Designing a minibinder against a Flavobacteriaceae redoxin domain

The target is a redoxin domain-containing protein from Flavobacteriaceae.

Target sequence: MAEVTTGQKAPDFKLVGTDLEPIQLSDYKGKNLILHFFPLAFTSVCTEQLCTANGEENDYASLNAEVAGVSVDSPFVLDKFAKENNLNFKLGSDFNRTVSKDYGVLFDGDFAGMTGFSMRSAFVIDGEGIIRYSETTDGKTLPSFENIKKTLQEIN

Starting minibinder: SKRPRVKGAKLLPPAELKAMKAEMKQLLAMARRELKKVEDPADRKEIIELMKELRELRAEGTFSREDAMAVMDDLFESLLSPAMKRYRAQ

The predicted pose of the binder on its target:
């Protein structure tokens, strides 16, 4: 499935939050959303990605923006991950892989007998649900936080 | 040129050291299998160097959890990235 790109309407989503309540795209209507996908909780690059986003909290708030993180890990794994790293934004479980597939970031290859995890990526979705930034990296490279912030500043 | 050790980190007690050495052995076996799929010479070189580093740490006989996890995580990530690159190139 092709990755979603700038100018497209963001695919809808309904993720299982760490409190087992749904996290939906409509929860962010009227706000900018920085949606981060990552492969596996508790690996160092995933930790760096989310902790970096967490450190931008004040700047994002001033730009009417919120962060949400997504992986295929269970909500219970994500809850522990968020708590251990003191993350101030929501993590949603894409346990059924449907959101990662809809965004075109599902890894459907083979790695050490594993498949079906999200490729490292970030999307900026504006308050009307339009993709304003998309980036998928090659694993160790984090999405560009500089470009994400520039995108948010251009939205107003 | 050895990886800097985490200053002040506690060396693993014998039982935990034995368990960690077993995990290192399993990761090295997995890395050997996955390396066969990696064609890019720079990626192969990085993986081989990390496998060597992990084997050398394991052979030292004592180390901290922090030092072991640093090498193991780098090796795991060095294998995952080429797998994602191959997938995206299809």
């Amino acid at each position: 499935m092709a990755e979603v790109t700038t100018g497209q309407k963001a695919p809808d989503f309904k993720l299982v939050g760490t409190d087992l309540e749904p996290i939906q795209l409509s929860d962010y209507k009227g706000k900018n959303l920085i949606l981060h996908f990552f492969p596996l909780a508790f690996t160092s690059v995933c930790t760096e990605q989310l902790c970096t986003a967490n450190g931008e909290e004040n700047d994002y708030a001033s730009l009417n923006a919120e962060v949400a993180g997504v992986s295929v890990d269970s909500p219970f794994v994500l809850d522990k991950f968020a708590k251990e790293n003191n993350l101030n934004f929501k993590l949603g479980s894409d346990f059924n892989r449907t959101v990662s597939k809809d965004y075109g970031v599902l890894f459907d290859g083979d790695f050490a007998g594993m498949t079906g995890f999200s490729m490292r990526s970030a999307f900026v979705i504006d308050g009307e649900g339009i993709i304003r930034y998309s980036e998928t990296t090659d694993g160790k490279t984090l999405p560009s936080f500089e470009n994400i912030k520039k995108t948010l500043q251009e939205i107003n | 040129s050895k990886r800097p050790r985490v200053k002040g980190a506690k060396l693993l007690p014998p039982a935990e050291l034995k368990a960690m050495k077993a995990e290192m052995k399993q990761l090295l076996a997995m890395a050997r299998r996955e390396l066969k799929k990696v064609e890019d010479p720079a990626d192969r070189k990085e993986i081989i160097e990390l496998m060597k580093e992990l084997r050398e740490l394991r052979a030292e006989g004592t180390f901290s959890r922090e030092d072991a996890m640093a090498v193991m995580d780098d090796l795991f990530e060095s294998l995952l990235s080429p797998a994602m690159k191959r997938y995206r190139a299809q």

All structures and binding effects described here are computed predictions, not laboratory measurements.

The first mutant carries p.Glu34Lys. In the binder's first helix, Glu34 rests against target Phe111 and Ala112, hydrogen-bonds to the Ala112 backbone and lies near the like-charged Asp110. Predicted binding is greatly reduced, and the starting design remains the template. No reliable complex emerges, so contacts cannot explain why an apparently complementary charge fares so poorly.

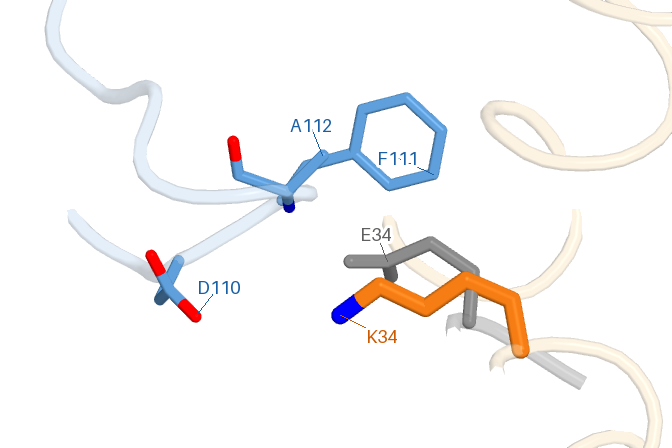
Substitution p.Glu34Lys near target Asp110, Phe111 and Ala112, with the old side chain gray, the new one orange and target residues blue. The close-ups each come from a single predicted structure, whose polar contacts are dashed; the text goes by what most predictions agree on, which may be fewer bonds.

Next, p.Glu34Phe joins two substitutions in helix 3, p.Phe76Met and p.Met84Ile. Binder Phe76 lies against target Leu40, Thr43, Phe111 and Met114, while Met84 meets target Pro39, Phe117 and Met119. The calculation strongly disfavors the trio. Docking is again uncertain, and no single substitution can be blamed.

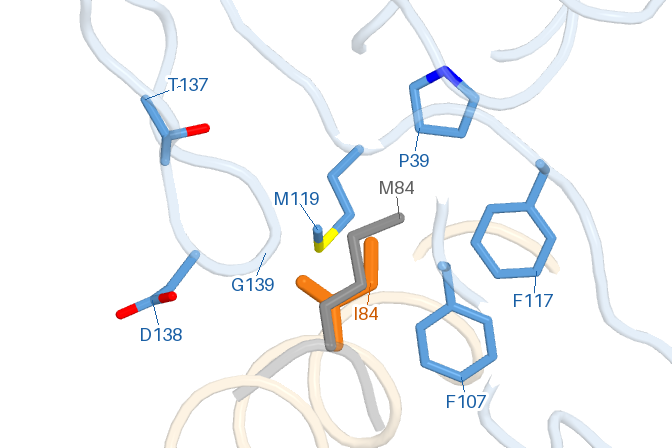
Substitution p.Met84Ile near target Pro39, Phe107, Phe117 and Met119.

Binder Asp73, in helix 3, hydrogen-bonds to the side chain and backbone of target Ser44. With p.Asp73Ser, predicted binding is essentially unchanged, and the template stays. Serine keeps those bonds and binder Asp74 also reaches Ser44, suggesting that a charge is unnecessary at position 73.

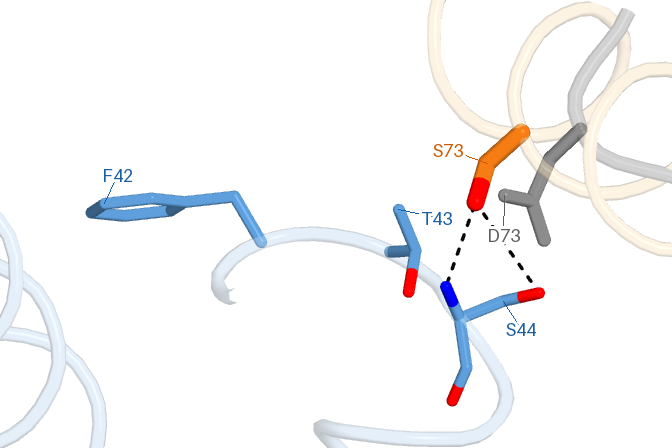
Substitution p.Asp73Ser beside target Phe42, Thr43 and Ser44.

In helix 2, p.Glu46Tyr replaces a glutamate that forms a salt bridge with target Lys140. The modelled interface holds steady, and the substitution is not kept. Tyrosine only grazes Lys140, but binder Asp74 and Ser78 now engage the lysine, which probably compensates.

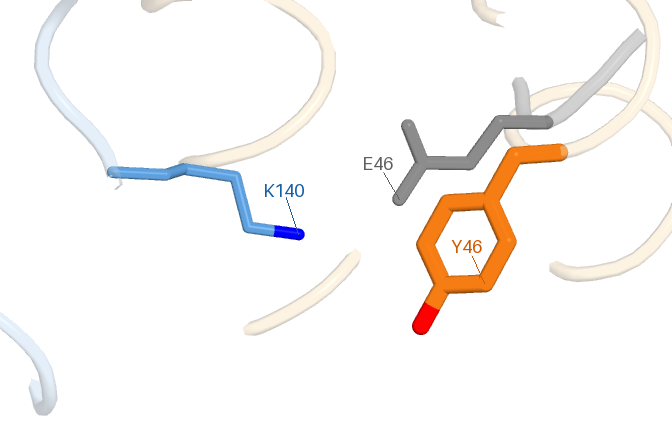
Substitution p.Glu46Tyr beside target Lys140.

Near the end of helix 3, p.Arg88Met alters a residue that touches target Met119 and Thr136 and hydrogen-bonds to the Thr136 backbone. This is expected neither to help nor to hurt, so arginine stays. Methionine lies against target Thr136 and Thr137, while binder Met84 loses touch with target Met119. The hydrogen bond appears dispensable.

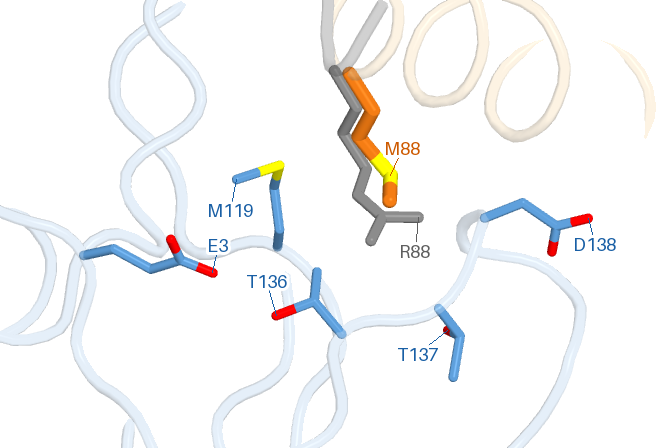
Substitution p.Arg88Met near target Met119, Thr136 and Thr137.

The following mutant, p.Ser81Asp, changes a helix 3 serine bonded to the backbone of target Asp138. Predicted binding is about the same, leaving the template in place. Aspartate hydrogen-bonds to the backbone of target Gly139 and Lys140, and binder Arg88 pairs with Asp138. These gains may be offset by repulsion between the two aspartates.

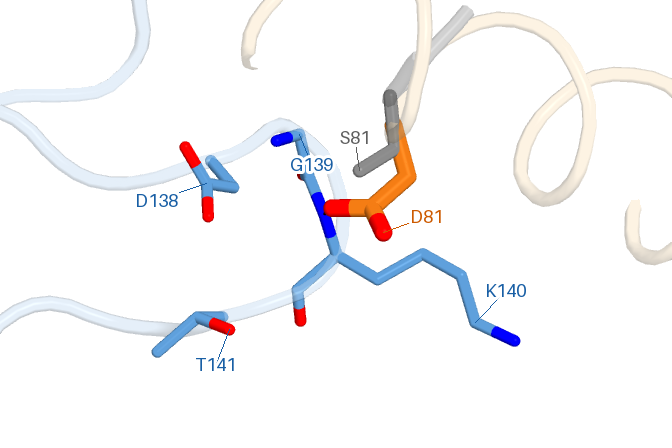
Substitution p.Ser81Asp beside target Asp138, Gly139 and Lys140.

With p.Arg88Tyr, a ring replaces the arginine lying against target Met119 and Thr136. The calculation disfavors it. Tyrosine keeps both neighbors but loses the backbone hydrogen bond. Since methionine lost that bond harmlessly, the rigid ring may simply fit less well than a flexible chain.

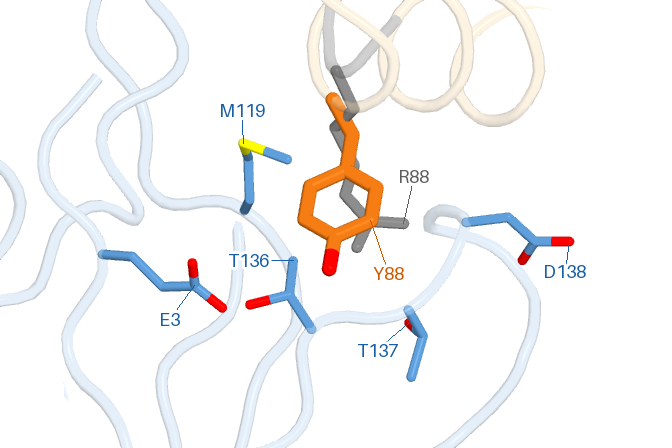
Substitution p.Arg88Tyr near target Met119, Thr136 and Asp138.

Another mutant combines p.Glu34Ile, p.Glu77Thr and p.Arg88Gln. Glu34 and Arg88 bond to the target backbone, while Glu77, in helix 3, hydrogen-bonds to target Thr43 and touches Val45. The modelled interface deteriorates, and the set is dropped. Ile34 and Thr77 keep contact without hydrogen bonds, Gln88 bonds to the backbone of target Thr137 instead, and binder Asp73 loses its bonds to target Ser44. The thinner polar network may be responsible.

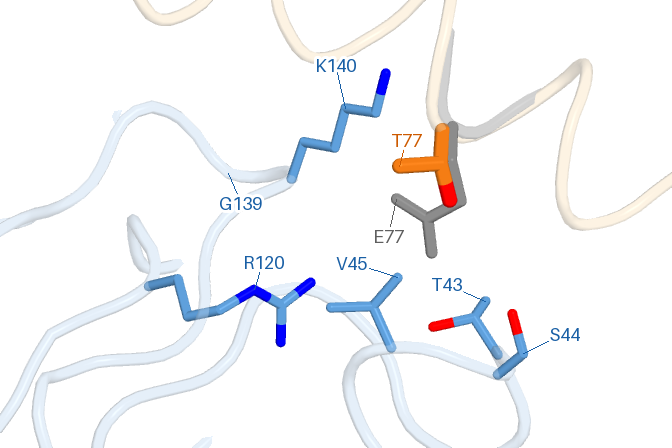
Substitution p.Glu77Thr near target Thr43, Val45 and Lys140.

Binder Pro82 sits in helix 3 without any lasting target contact, and p.Pro82Ala turns it into alanine. This is predicted to boost binding, and the mutant becomes the template. Alanine makes no steady contact either, but its neighbors change partners. Binder Asp74 and Ser78 engage target Lys140, and Glu77 bonds to the backbone of target Ser44, while Asp73 loses its bonds there and Phe76 leaves target Met114. Proline cannot donate a backbone hydrogen bond, so removing it plausibly lets the helix settle better.

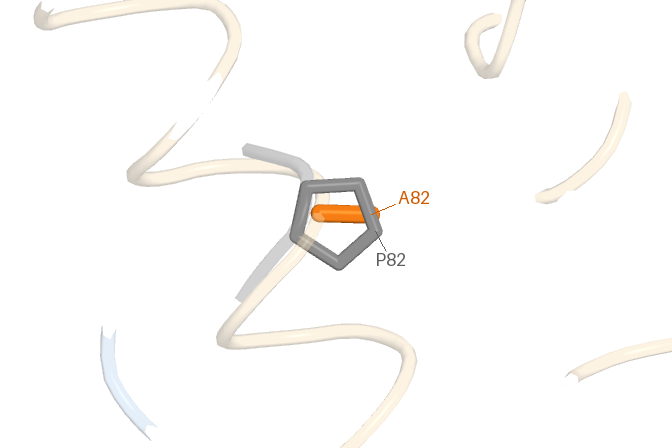
Substitution p.Pro82Ala, with no target residue close enough to be drawn.

On this template come p.Glu49Ala, p.Ser78Thr and p.Met84Val. Glu49, in helix 2, has no steady target partner, Ser78 hydrogen-bonds to target Lys140, and Met84 touches target Pro39, Phe107, Phe117, Met119 and Asp138. Predicted binding is improved, and all three are carried forward. Ala49 remains out of contact, Thr78 preserves the bond, and Val84 retains only Phe107, Met119 and Asp138. A compact side chain might seat the helix better, but the contacts offer no clear explanation and the credit cannot be divided.

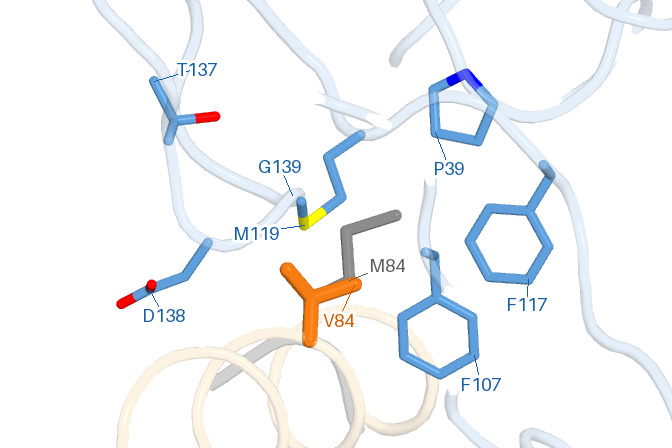
Substitution p.Met84Val near target Phe107, Met119 and Asp138.

The next set is p.Glu34Gly, p.Ser81Asn and p.Arg88Gln. In the template, Glu34 holds target Phe111 and Ala112, Ser81 touches target Gly139 and Lys140, and Arg88 now forms a salt bridge with target Asp138. Together the substitutions are expected to hurt badly, and none is kept. Asn81 and Gln88 find backbone hydrogen bonds, but the salt bridge disappears and Gly34 loses contact. Glycine may also loosen helix 1.

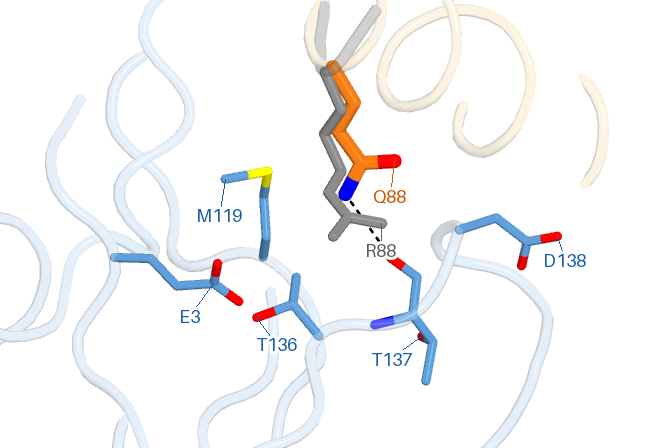
Substitution p.Arg88Gln near target Met119, Thr137 and Asp138.

Within helix 3, p.Leu79Tyr, p.Ser81Val and p.Lys85His alter residues touching target Phe111, the Gly139–Lys140 stretch and Asp138, respectively. The modelled interface deteriorates sharply, so the template stands. Val81 keeps its neighbors, but Tyr79 and His85 only brush theirs, and binder Glu34 loses Phe111 and its bond to Ala112. A disturbed fit around Phe111 is one possible cause.

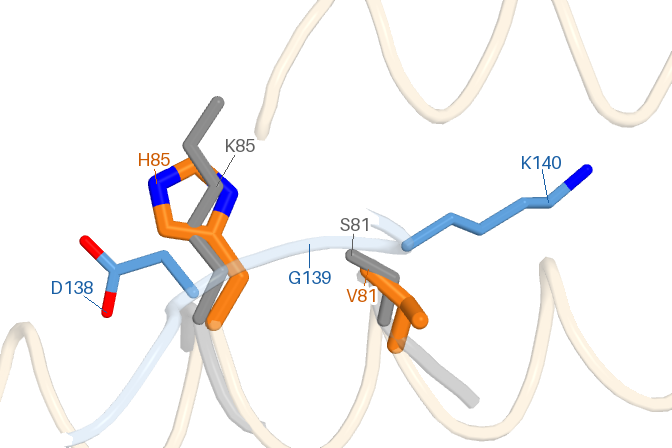
Substitutions p.Ser81Val and p.Lys85His beside target Asp138, Gly139 and Lys140.

In helix 1, p.Met30Tyr changes a residue resting on target Ala112. This is predicted to diminish binding, and methionine stays. Tyrosine reaches target Phe111 and bonds to the Ala112 backbone, while binder Glu34 loses both partners. The ring seems to displace a better-suited neighbor.

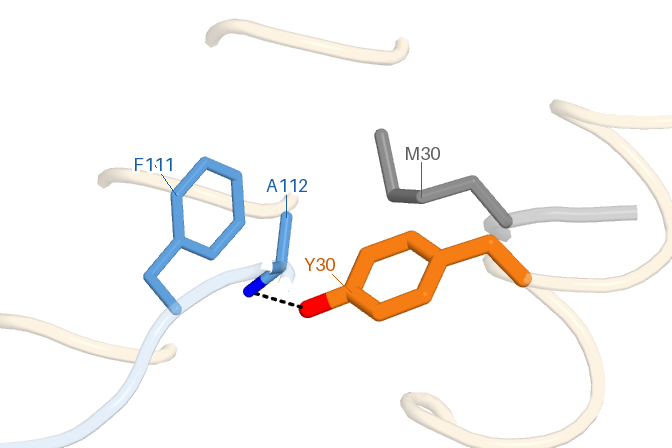
Substitution p.Met30Tyr beside target Phe111 and Ala112.

A further mutant brings together p.Glu34Thr, p.Leu80Val and p.Val84Asp. Glu34 holds target Phe111 and Ala112, Leu80 nestles among target Pro39, Phe111 and Phe117, and Val84 meets target Phe107, Met119 and Asp138. Predicted binding falls steeply, and the set is discarded. With no trustworthy complex to inspect, one can only suspect the shortened leucine or the acid placed near hydrophobic residues and Asp138.

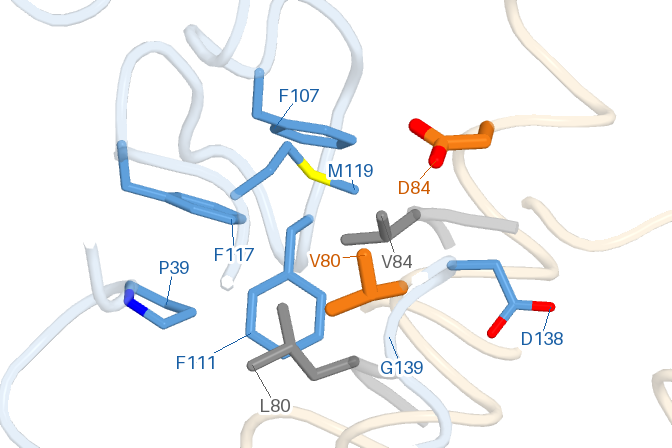
Substitutions p.Leu80Val and p.Val84Asp near target Pro39, Phe111, Phe117, Met119 and Asp138.

Then p.Glu34Trp accompanies p.Lys37Asn and p.Glu77Gln. Beside Glu34 and its Ala112 bond, binder Lys37 pairs with target Asp110. Glu77 now hydrogen-bonds to target Thr43, Ser44 and Val45 and forms a salt bridge with Arg120. The combination is disfavored by the calculation. Trp34 covers target Asp110 through Ala112 without the hydrogen bond, Asn37 loses contact, and Gln77 retains only Thr43 and Val45. The lost salt bridges and hydrogen bonds probably outweigh the added bulk.

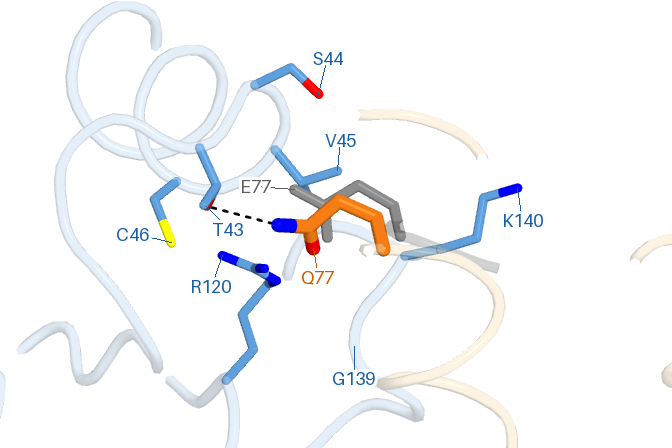
Substitution p.Glu77Gln near target Thr43, Ser44, Val45 and Arg120.

The best design overall carries p.Glu49Ala, p.Ser78Thr, p.Pro82Ala and p.Met84Val. Its interface is confidently modelled, and its predicted binding is far better than that of the starting design.

Final minibinder: SKRPRVKGAKLLPPAELKAMKAEMKQLLAMARRELKKVEDPADRKEIIALMKELRELRAEGTFSREDAMAVMDDLFETLLSAAVKRYRAQ

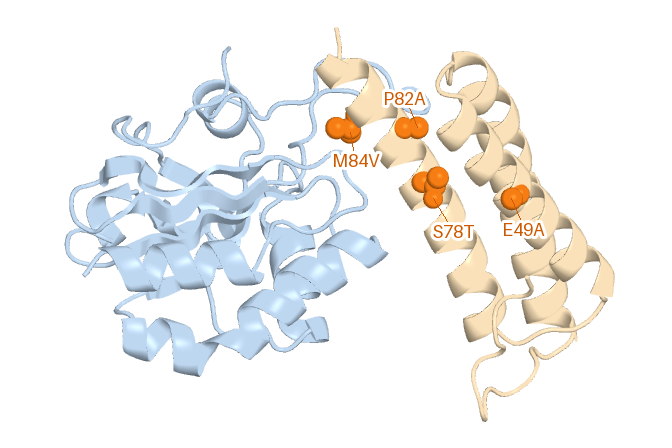
The final complex, with the target pale blue, the binder pale orange and side chains that differ from the start shown as orange spheres.

For this target, the predictions favor a helix 3 without proline at position 82, laid against a largely hydrophobic surface. Binder Phe76, Leu79, Leu80 and Ala83 gather around target Phe111, while Val84 and Tyr87 meet target Phe107 and Met119, with the tyrosine also bonding to the target backbone. Polar residues line the edges: binder Glu77 faces target Thr43 through Val45 and Arg120, Glu46, Asp74 and Thr78 surround target Lys140, and Lys37 pairs with target Asp110. Many of these preferences rest on modelled contacts or combined substitutions alone.

On the starting template, the calculations tolerate Tyr46, Ser73, Asp81 or Met88 in the binder. They argue against tyrosine at positions 30 and 88, and for keeping Glu34 against target Phe111 and Ala112. Every mutant replacing that glutamate is predicted to bind less well, although only lysine is tested on its own.